# Interface substitutions in a minibinder for a TlpA family disulfide reductase

The site on this TlpA family protein disulfide reductase from Pseudomonadota is made largely of loops that present aromatic and aliphatic side chains alongside polar backbone groups. A binder must cover the nonpolar surface without stranding those polar groups away from water.

Target sequence: MGYTWRLVSVASAAPVRPEPAPPMALYATPRPVPNIRFQNADGRTLNLADFRGKVLLVNLWATWCTPCREEMPTLDQLQAHLGGPEFQVLAISQDVAGADAVKAFFRKIGIRHLNLYVDKTGHSAEQLGVFGIPTTVLIDRKGRALGRRAGAADWDSPAVIALIRRIVGTPQRSVTH

Starting minibinder, 78 residues: DDFMEIFAKYFYEFLKEMKEKYGGDLEKELDEVMKKIENDEFSLGDYWRFERKIGPKYQDDYEKFFKKMTKKEAELEQ

Backbone model:
Amino acid sequence: MGYTWRLVSVASAAPVRPEPAPPMALYATPRPVPNIRFQNADGRTLNLADFRGKVLLVNLWATWCTPCREEMPTLDQLQAHLGGPEFQVLAISQDVAGADAVKAFFRKIGIRHLNLYVDKTGHSAEQLGVFGIPTTVLIDRKGRALGRRAGAADWDSPAVIALIRRIVGTPQRSVTH
Amino acid sequence: DDFMEIFAKYFYEFLKEMKEKYGGDLEKELDEVMKKIENDEFSLGDYWRFERKIGPKYQDDYEKFFKKMTKKEAELEQ
């Protein structure tokens, strides 16, 4: 099942202006994702399954990574705009120094909406088959990958917001009679 | 698998370039990971341990390598 996001053509009576594409190509069918583990600010171990029911934008990053730092404010703004019961940004730091390094960095650059997540081991990046950061994976409510992007992007753009709203508005499970 | 074998070959060439460019202070770290590749003992975990250790100082080199491998991955998916 692919997502319903698409470019919409307006009828010939008006100029056609296609909607800007989001910064990632979506898979033809959703793909399975390993149940990666990471920790929150308090050191509590969490895994991807703890977030079932939410659409997730999983972002692997580190405080020393220049393109990661450049895009981080747009992830924070996306979380501010759309974060809630149905959607969350999961920015998971790969910093060896762990939560203290991330906390200091968030304070330094004024991150206000993102929750703090870390994986000091690097196993989450390995399990996801990631070979560089930043890498971002869009995950549906069932924990399946809808697409991924290697490299930085503008995550609070209208195209991203529209894509996430469509995915959140699409039924993932229905009660059948 | 096929992509990991290709990745290791390209990463080995990258490490050789880093050794030529930076030598000295990096030589021990470079030789350790190059030996793992030569012995067919290299894993993606080894790559991440190396990148997290060295990457902070050599961002530009890693961005070029990452961009190259992203292109290679896309070619294999076609």
């Amino acid at each position: 099942m692919g997502y319903t996001w698409r470019l919409v053509s307006v009828a010939s009576a008006a100029p056609v202006r296609p909607e800007p594409a989001p910064p990632m190509a979506l898979y033809a069918t959703p793909r399975p994702v390993p149940n990666i583990r990471f920790q929150n600010a308090d050191g509590r171990t969490l895994n991807l399954a703890d977030f079932r029911g939410k659409v997730l934008l999983v972002n692997l990053w580190a405080t020393w990574c220049t393109p990661c730092r450049e895009e981080m404010p747009t992830l924070d703004q996306l979380q501010a705009h759309l974060g809630g019961p149905e959607f969350q940004v999961l920015a998971i730091s790969q910093d060896v120094a762990g939560a203290d390094a991330v906390k200091a960095f968030f304070r330094k650059i004024g991150i206000r909406h993102l929750n703090l997540y870390v994986d000091k081991t690097g196993h989450s990046a390995e399990q996801l088959g990631v070979f560089g950061i930043p890498t971002t994976v869009l995950i549906d409510r069932k924990g399946r990958a809808l697409g991924r992007r290697a490299g930085a992007a503008d995550w609070d753009s209208p195209a991203v917001i529209a894509l996430i709203r469509r995915i959140v508005g699409t039924p993932q499970r229905s009660v059948t009679h | 698998d096929d992509f990991m074998e290709i990745f290791a070959k390209y990463f080995y060439e990258f490490l050789k370039e880093m050794k030529e460019k930076y030598g000295g202070d990096l030589e021990k770290e470079l030789d350790e990971v190059m030996k793992k590749i030569e012995n067919d003992e290299f894993s993606l975990g080894d790559y991440w341990r190396f990148e997290r250790k060295i990457g902070p100082k050599y961002q530009d080199d890693y961005e070029k390598f990452f961009k190259k491998m992203t292109k290679k991955e896309a070619e294999l998916e076609q």

All structures and binding outcomes here are predictions, with no experimental measurements behind them.

In the starting model, binder residues F3, F7, L44, Y47, W48, F66, M69 and E73 surround target F131. Binder E51, P56 and Q59 lie against target W64. Each candidate is compared with the baseline, the best design up to that point.

## F3->I, F7->M, R52->W and Q59->A

The combination of F3->I, F7->M, R52->W and Q59->A counts as a loss for predicted binding. It removes aromatic rings from around target F131, along with the arginine that hydrogen-bonds to the backbone of target Q94 and K120. The candidate cannot be placed reliably on the target, so the cause is unresolved.

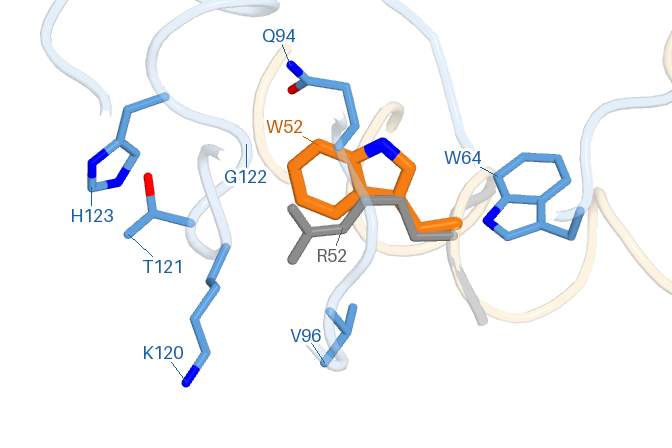
R52->W overlaid on the baseline pose near target Q94, V96 and K120, with the old side chain gray, the new one orange and target residues blue. Each close-up shows one of several predicted models, with close polar atoms joined by dashes; a bond that most other predictions lack is treated as absent in the text.

## P56->D and E73->R

With P56->D and E73->R, the binder is predicted to hold the target more loosely. In the baseline, P56 rests against target W64 and E73 against target F131. Aspartate may be a poorer neighbor for an indole than proline is, but the new geometry is uncertain.

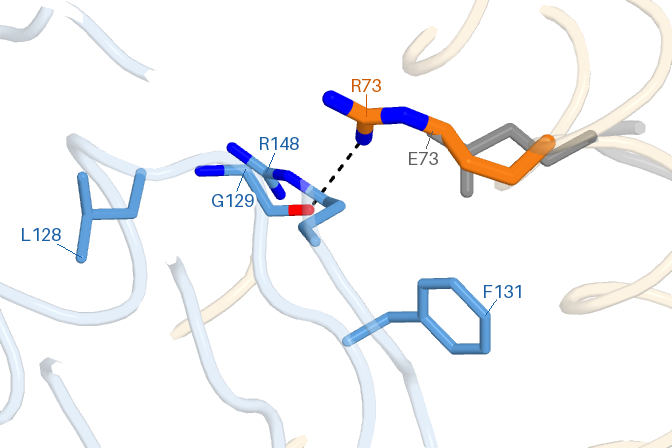
E73->R with target L128, G129, F131 and R148.

## Y47->S, R52->E, P56->K and E63->L

Predicted binding by the Y47->S, R52->E, P56->K and E63->L candidate falls far behind the baseline. Binder Y47 both contacts target F131 and hydrogen-bonds to its backbone, roles for which serine is probably too short. No dependable structure emerges to separate this from the three changes in charge.

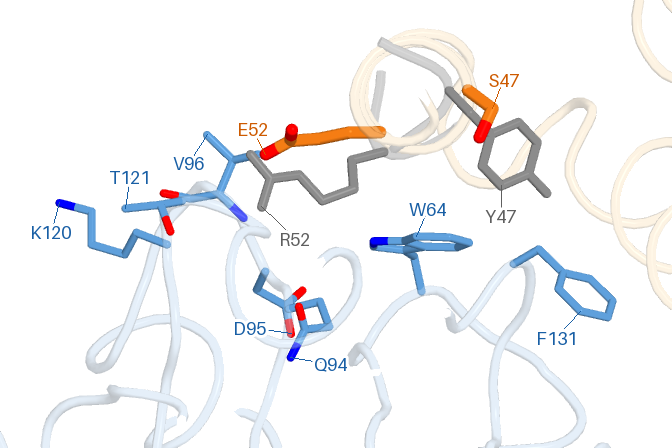
R52->E and Y47->S overlaid on the baseline pose, with target Q94, V96, K120 and F131.

## F7->L and R52->E

If F7->L and R52->E are made, the binder is expected to bind about equally well, and the baseline stands. L7 still touches target F131, while E52 gives up the arginine's backbone hydrogen bonds and lies against target W64. The binder shifts, so that W48 loses its hold on target V130 and F3 gains target E126, G129 and V130. These changes may offset one another.

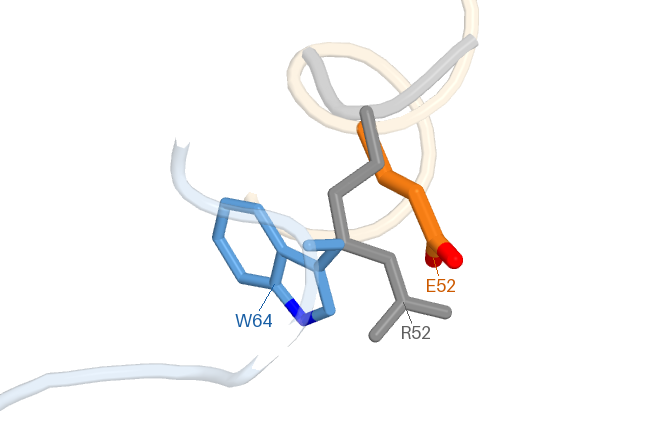
R52->E beside target W64, with the old binder overlaid on the new pose.

## Y47->D, W48->H, E51->Y and F66->M

Together, Y47->D, W48->H, E51->Y and F66->M amount to a large loss in predicted binding. The three original aromatics cover the target loop from V130 to I133, and Y47 and W48 hydrogen-bond to its backbone. Smaller or more polar replacements plausibly leave the loop uncovered, although their placement is unresolved.

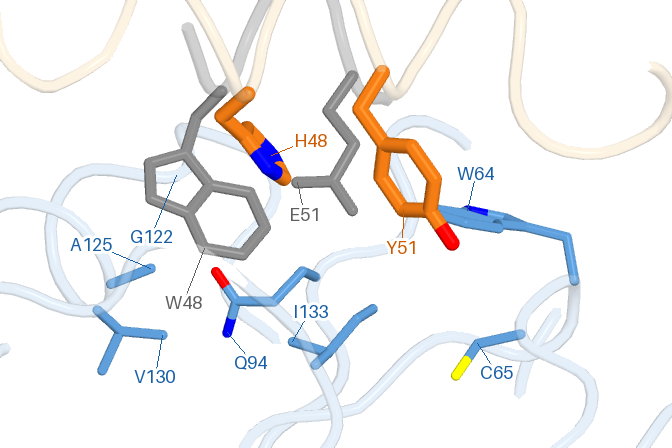
W48->H and E51->Y overlaid on the baseline pose, with target W64, A125, V130 and I133.

## L44->Q and P56->V

For L44->Q and P56->V, the prediction is looser binding, with no well-defined complex. Glutamine puts a polar amide where leucine meets target E126, G129 and F131, and valine replaces the proline ring beside target W64. Either could contribute.

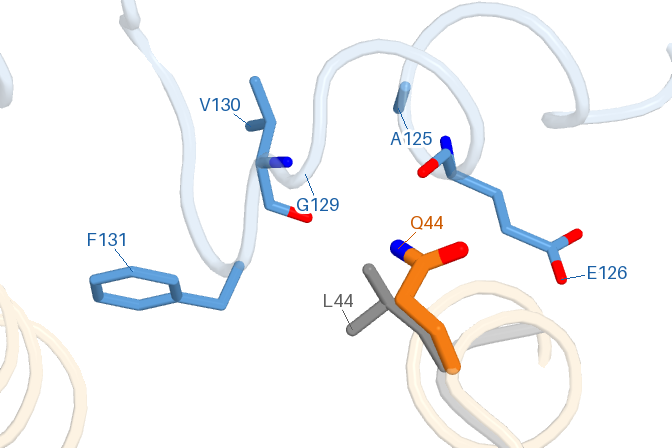
L44->Q overlaid on the baseline pose, with target E126, G129 and F131.

## F3->V, L44->V, R52->S and P56->F

Computed binding with F3->V, L44->V, R52->S and P56->F trails the baseline by a wide margin. The valines shorten side chains that reach target F131, serine lacks arginine's reach toward target Q94 and V96, and phenylalanine adds bulk by target W64. The candidate's own contacts cannot be established.

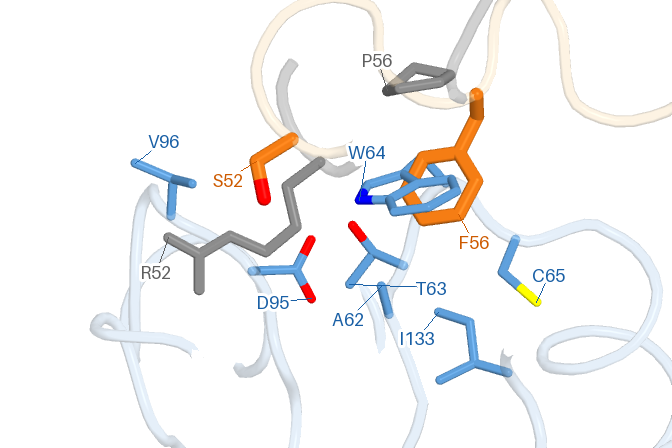
R52->S and P56->F overlaid on the baseline pose, with target W64, D95 and V96.

## Y47->M, W48->Y, E63->F and F66->M

If Y47->M, W48->Y, E63->F and F66->M are introduced, binding is expected to weaken. The Y47 hydroxyl and W48 indole, which hydrogen-bond to the target backbone at F131 and V130, are both removed. Hydrophobic character alone may not satisfy this loop, but the modelled complex is too uncertain to confirm that.

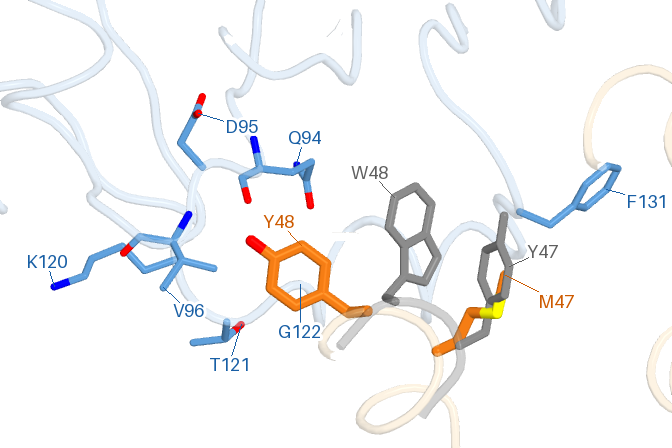
W48->Y and Y47->M overlaid on the baseline pose, with target Q94, G122 and F131.

## F3->Y and P56->L

The pair F3->Y and P56->L rates as a setback for predicted binding. Tyrosine adds a hydroxyl at a nonpolar contact with target F131, and leucine removes proline's backbone constraint near target W64. With no reliable bound arrangement, neither can be singled out.

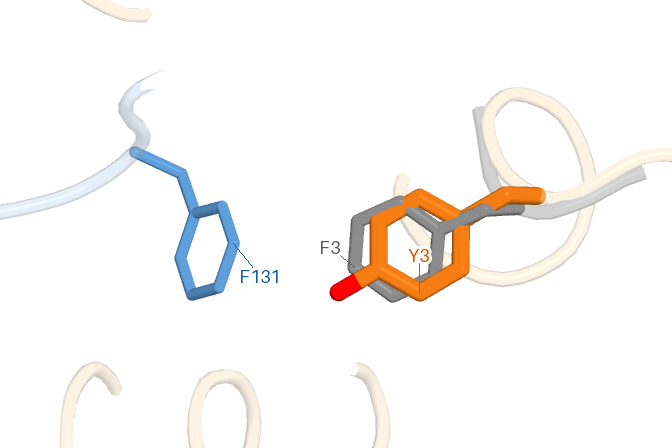
F3->Y overlaid on the baseline pose beside target F131.

## R52->W, G55->V, Q59->Y and M69->Y

With R52->W, G55->V, Q59->Y and M69->Y, modelled binding is much looser. Each substitution adds bulk, including at G55, which only grazes target W64 in the baseline. Crowding is possible, though no trustworthy structure shows it. The starting design remains the baseline.

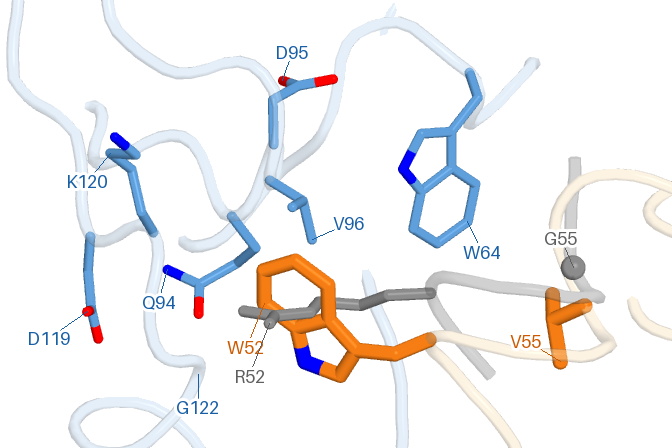
R52->W and G55->V with target W64, Q94, V96 and K120.

## R52->L and E63->D

Predicted binding by the R52->L and E63->D candidate far surpasses the baseline. Leucine gives up arginine's hydrogen bonds to the backbone of target Q94 and K120 but stays against target Q94 and V96. D63 hydrogen-bonds to target T66, whereas E63 lay against target P67. Binder M4 also gains target F131, and L44 gains target V130.

A compact nonpolar residue may suit the surface at target V96 because it avoids the cost of partly desolvating a charge, although the new hydrogen bond could also help. Both substitutions are carried forward.

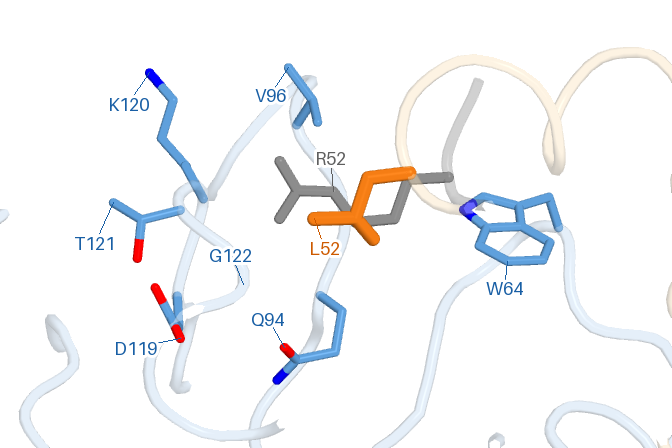
R52->L with target Q94, V96 and K120.

## I6->L and L52->R

If I6->L and L52->R are made, the binder is expected to bind far worse. Position 6 has no persistent target contact with either side chain. The restored arginine hydrogen-bonds to the backbone of target Q94, K120 and T121, while binder L44 loses target E126. Because D63 is still present, this suggests that leucine at 52 is worth more than those hydrogen bonds, though an internal effect of L6 is not excluded.

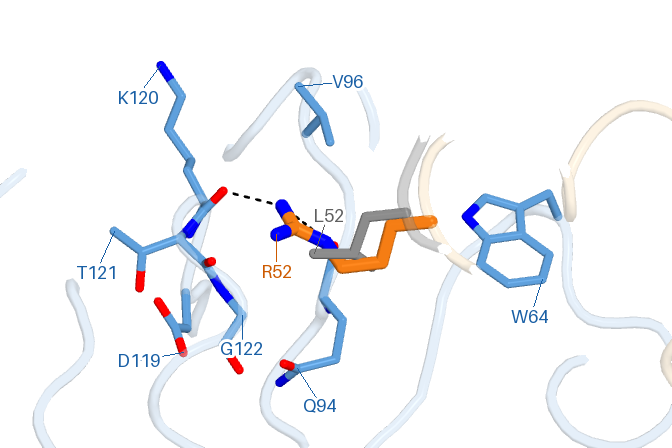
L52->R with target Q94, V96, K120 and T121.

## F7->G, G45->V, Y47->M and F66->H

The set F7->G, G45->V, Y47->M and F66->H represents a large predicted loss. G7 scarcely reaches target F131, and M47 touches it without tyrosine's backbone hydrogen bond. H66 bonds to the backbone of target I133 but abandons target P134, A150 and G151. The pose shifts, and new contacts, including V45 with target H123 and a salt bridge from E73 to target R148, apparently do not compensate.

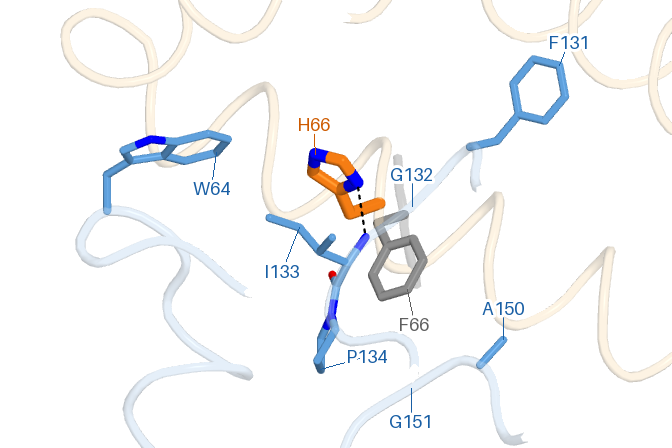
F66->H with target W64, I133, P134 and A150.

## T70->I and A74->E

For T70->I and A74->E, the prediction is tighter binding. I70 keeps threonine's contact with target A150 and extends to target F131, while E74 makes no lasting contact. Binder Y47, F66 and M69 gain packing against target F131 as M4 and L44 lose it, and D63 loses its bond to target T66. Better nonpolar enclosure of the target ring is a likely explanation, though neither substitution is tested alone. Both enter the baseline.

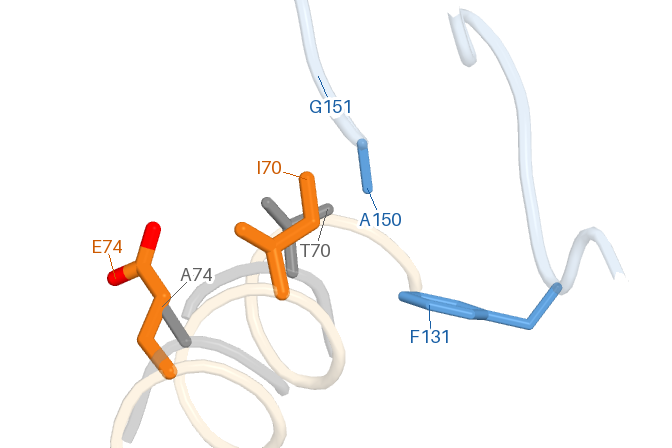
T70->I and A74->E with target F131, A150 and G151.

## F7->L, E51->I, K67->E and E73->Y

Computed binding with F7->L, E51->I, K67->E and E73->Y exceeds that of the baseline. Y73 offers target F131 an aromatic neighbor in place of a carboxylate, plausibly a better match. L7 only brushes that ring, I51 remains marginal to target W64, and position 67 still has no consistent contact. Binder D63 regains its bond to target T66 while leaving P67, F3 gains target V130, and F66 gains target G151. The credit cannot be divided, and all four substitutions are kept.

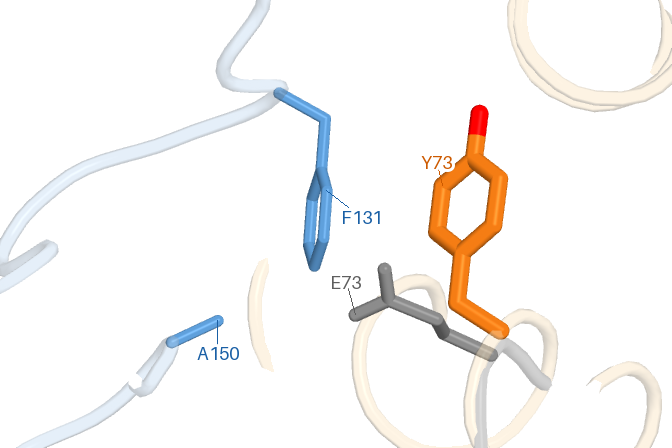
E73->Y with target F131 and A150.

## Q59->S and I70->V

If Q59->S and I70->V are introduced, binding is expected to stay about the same. S59 still touches target W64 but loses glutamine's hydrogen bond to target R69, and V70 retains target F131 and A150. Both positions appear to tolerate some shortening when their packing survives. The baseline is unchanged.

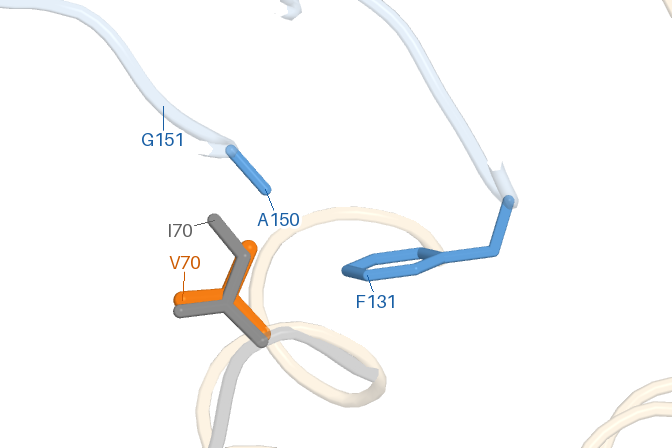
I70->V with target F131, A150 and G151.

## P56->E and M69->E

The pair P56->E and M69->E counts as a large loss for predicted binding. The glutamates still touch target W64 and F131, respectively, but bring charge to aromatic surfaces that had nonpolar partners at these positions, probably at a desolvation cost. Binder F3 also loses target V130, and F66 loses target F131 and A150. Neither substitution is kept.

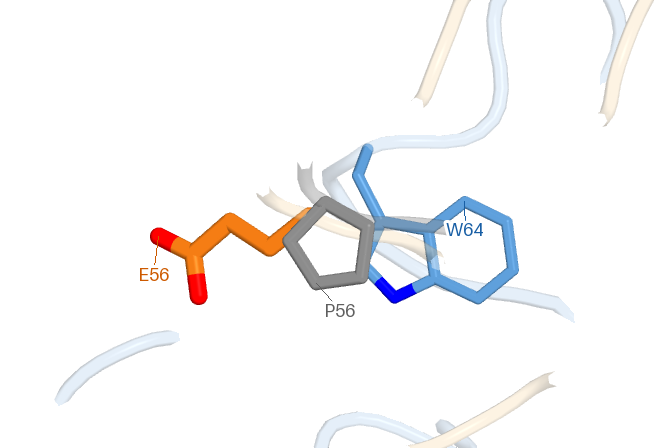
P56->E beside target W64.

## The resulting design and the preferences of the site

The best design carries F7->L, E51->I, R52->L, E63->D, K67->E, T70->I, E73->Y and A74->E. It is predicted to bind far better than the starting design, through a well-defined interface.

Final sequence: DDFMEILAKYFYEFLKEMKEKYGGDLEKELDEVMKKIENDEFSLGDYWRFILKIGPKYQDDYDKFFEKMIKKYEELEQ

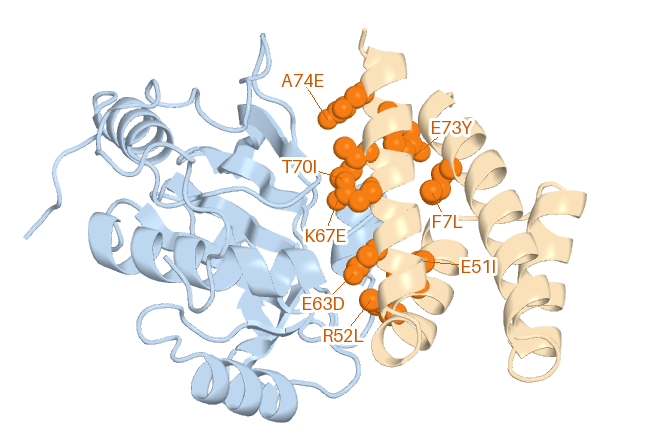
The final complex, with the target pale blue, the binder pale orange and side chains that differ from the start as orange spheres.

The predictions favor an aromatic and aliphatic enclosure of target F131, supplied by binder F3, Y47, W48, F66, M69, I70 and Y73, with L44 alongside. They also favor aromatics that can satisfy the loop's backbone: Y47, W48 and Y62 hydrogen-bond to target F131, V130 and I133, respectively. F66 extends the nonpolar cover to target P134, A150 and G151, and position 70 appears to accept isoleucine or valine.

Elsewhere, the favored designs have leucine at 52 by target Q94, proline at 56 against target W64, and aspartate at 63 within reach of target T66. The bond from binder Q59 to target R69 seems dispensable.

The predictions argue against putting charge at binder 56 and 69, or restoring arginine at 52 for the sake of its hydrogen bonds. Every candidate that replaces F3, L44, Y47, W48, P56, F66 or M69 is computed to bind worse. Since the substitutions always come in groups, the safest reading is to preserve these residues together and add nonpolar contact around them.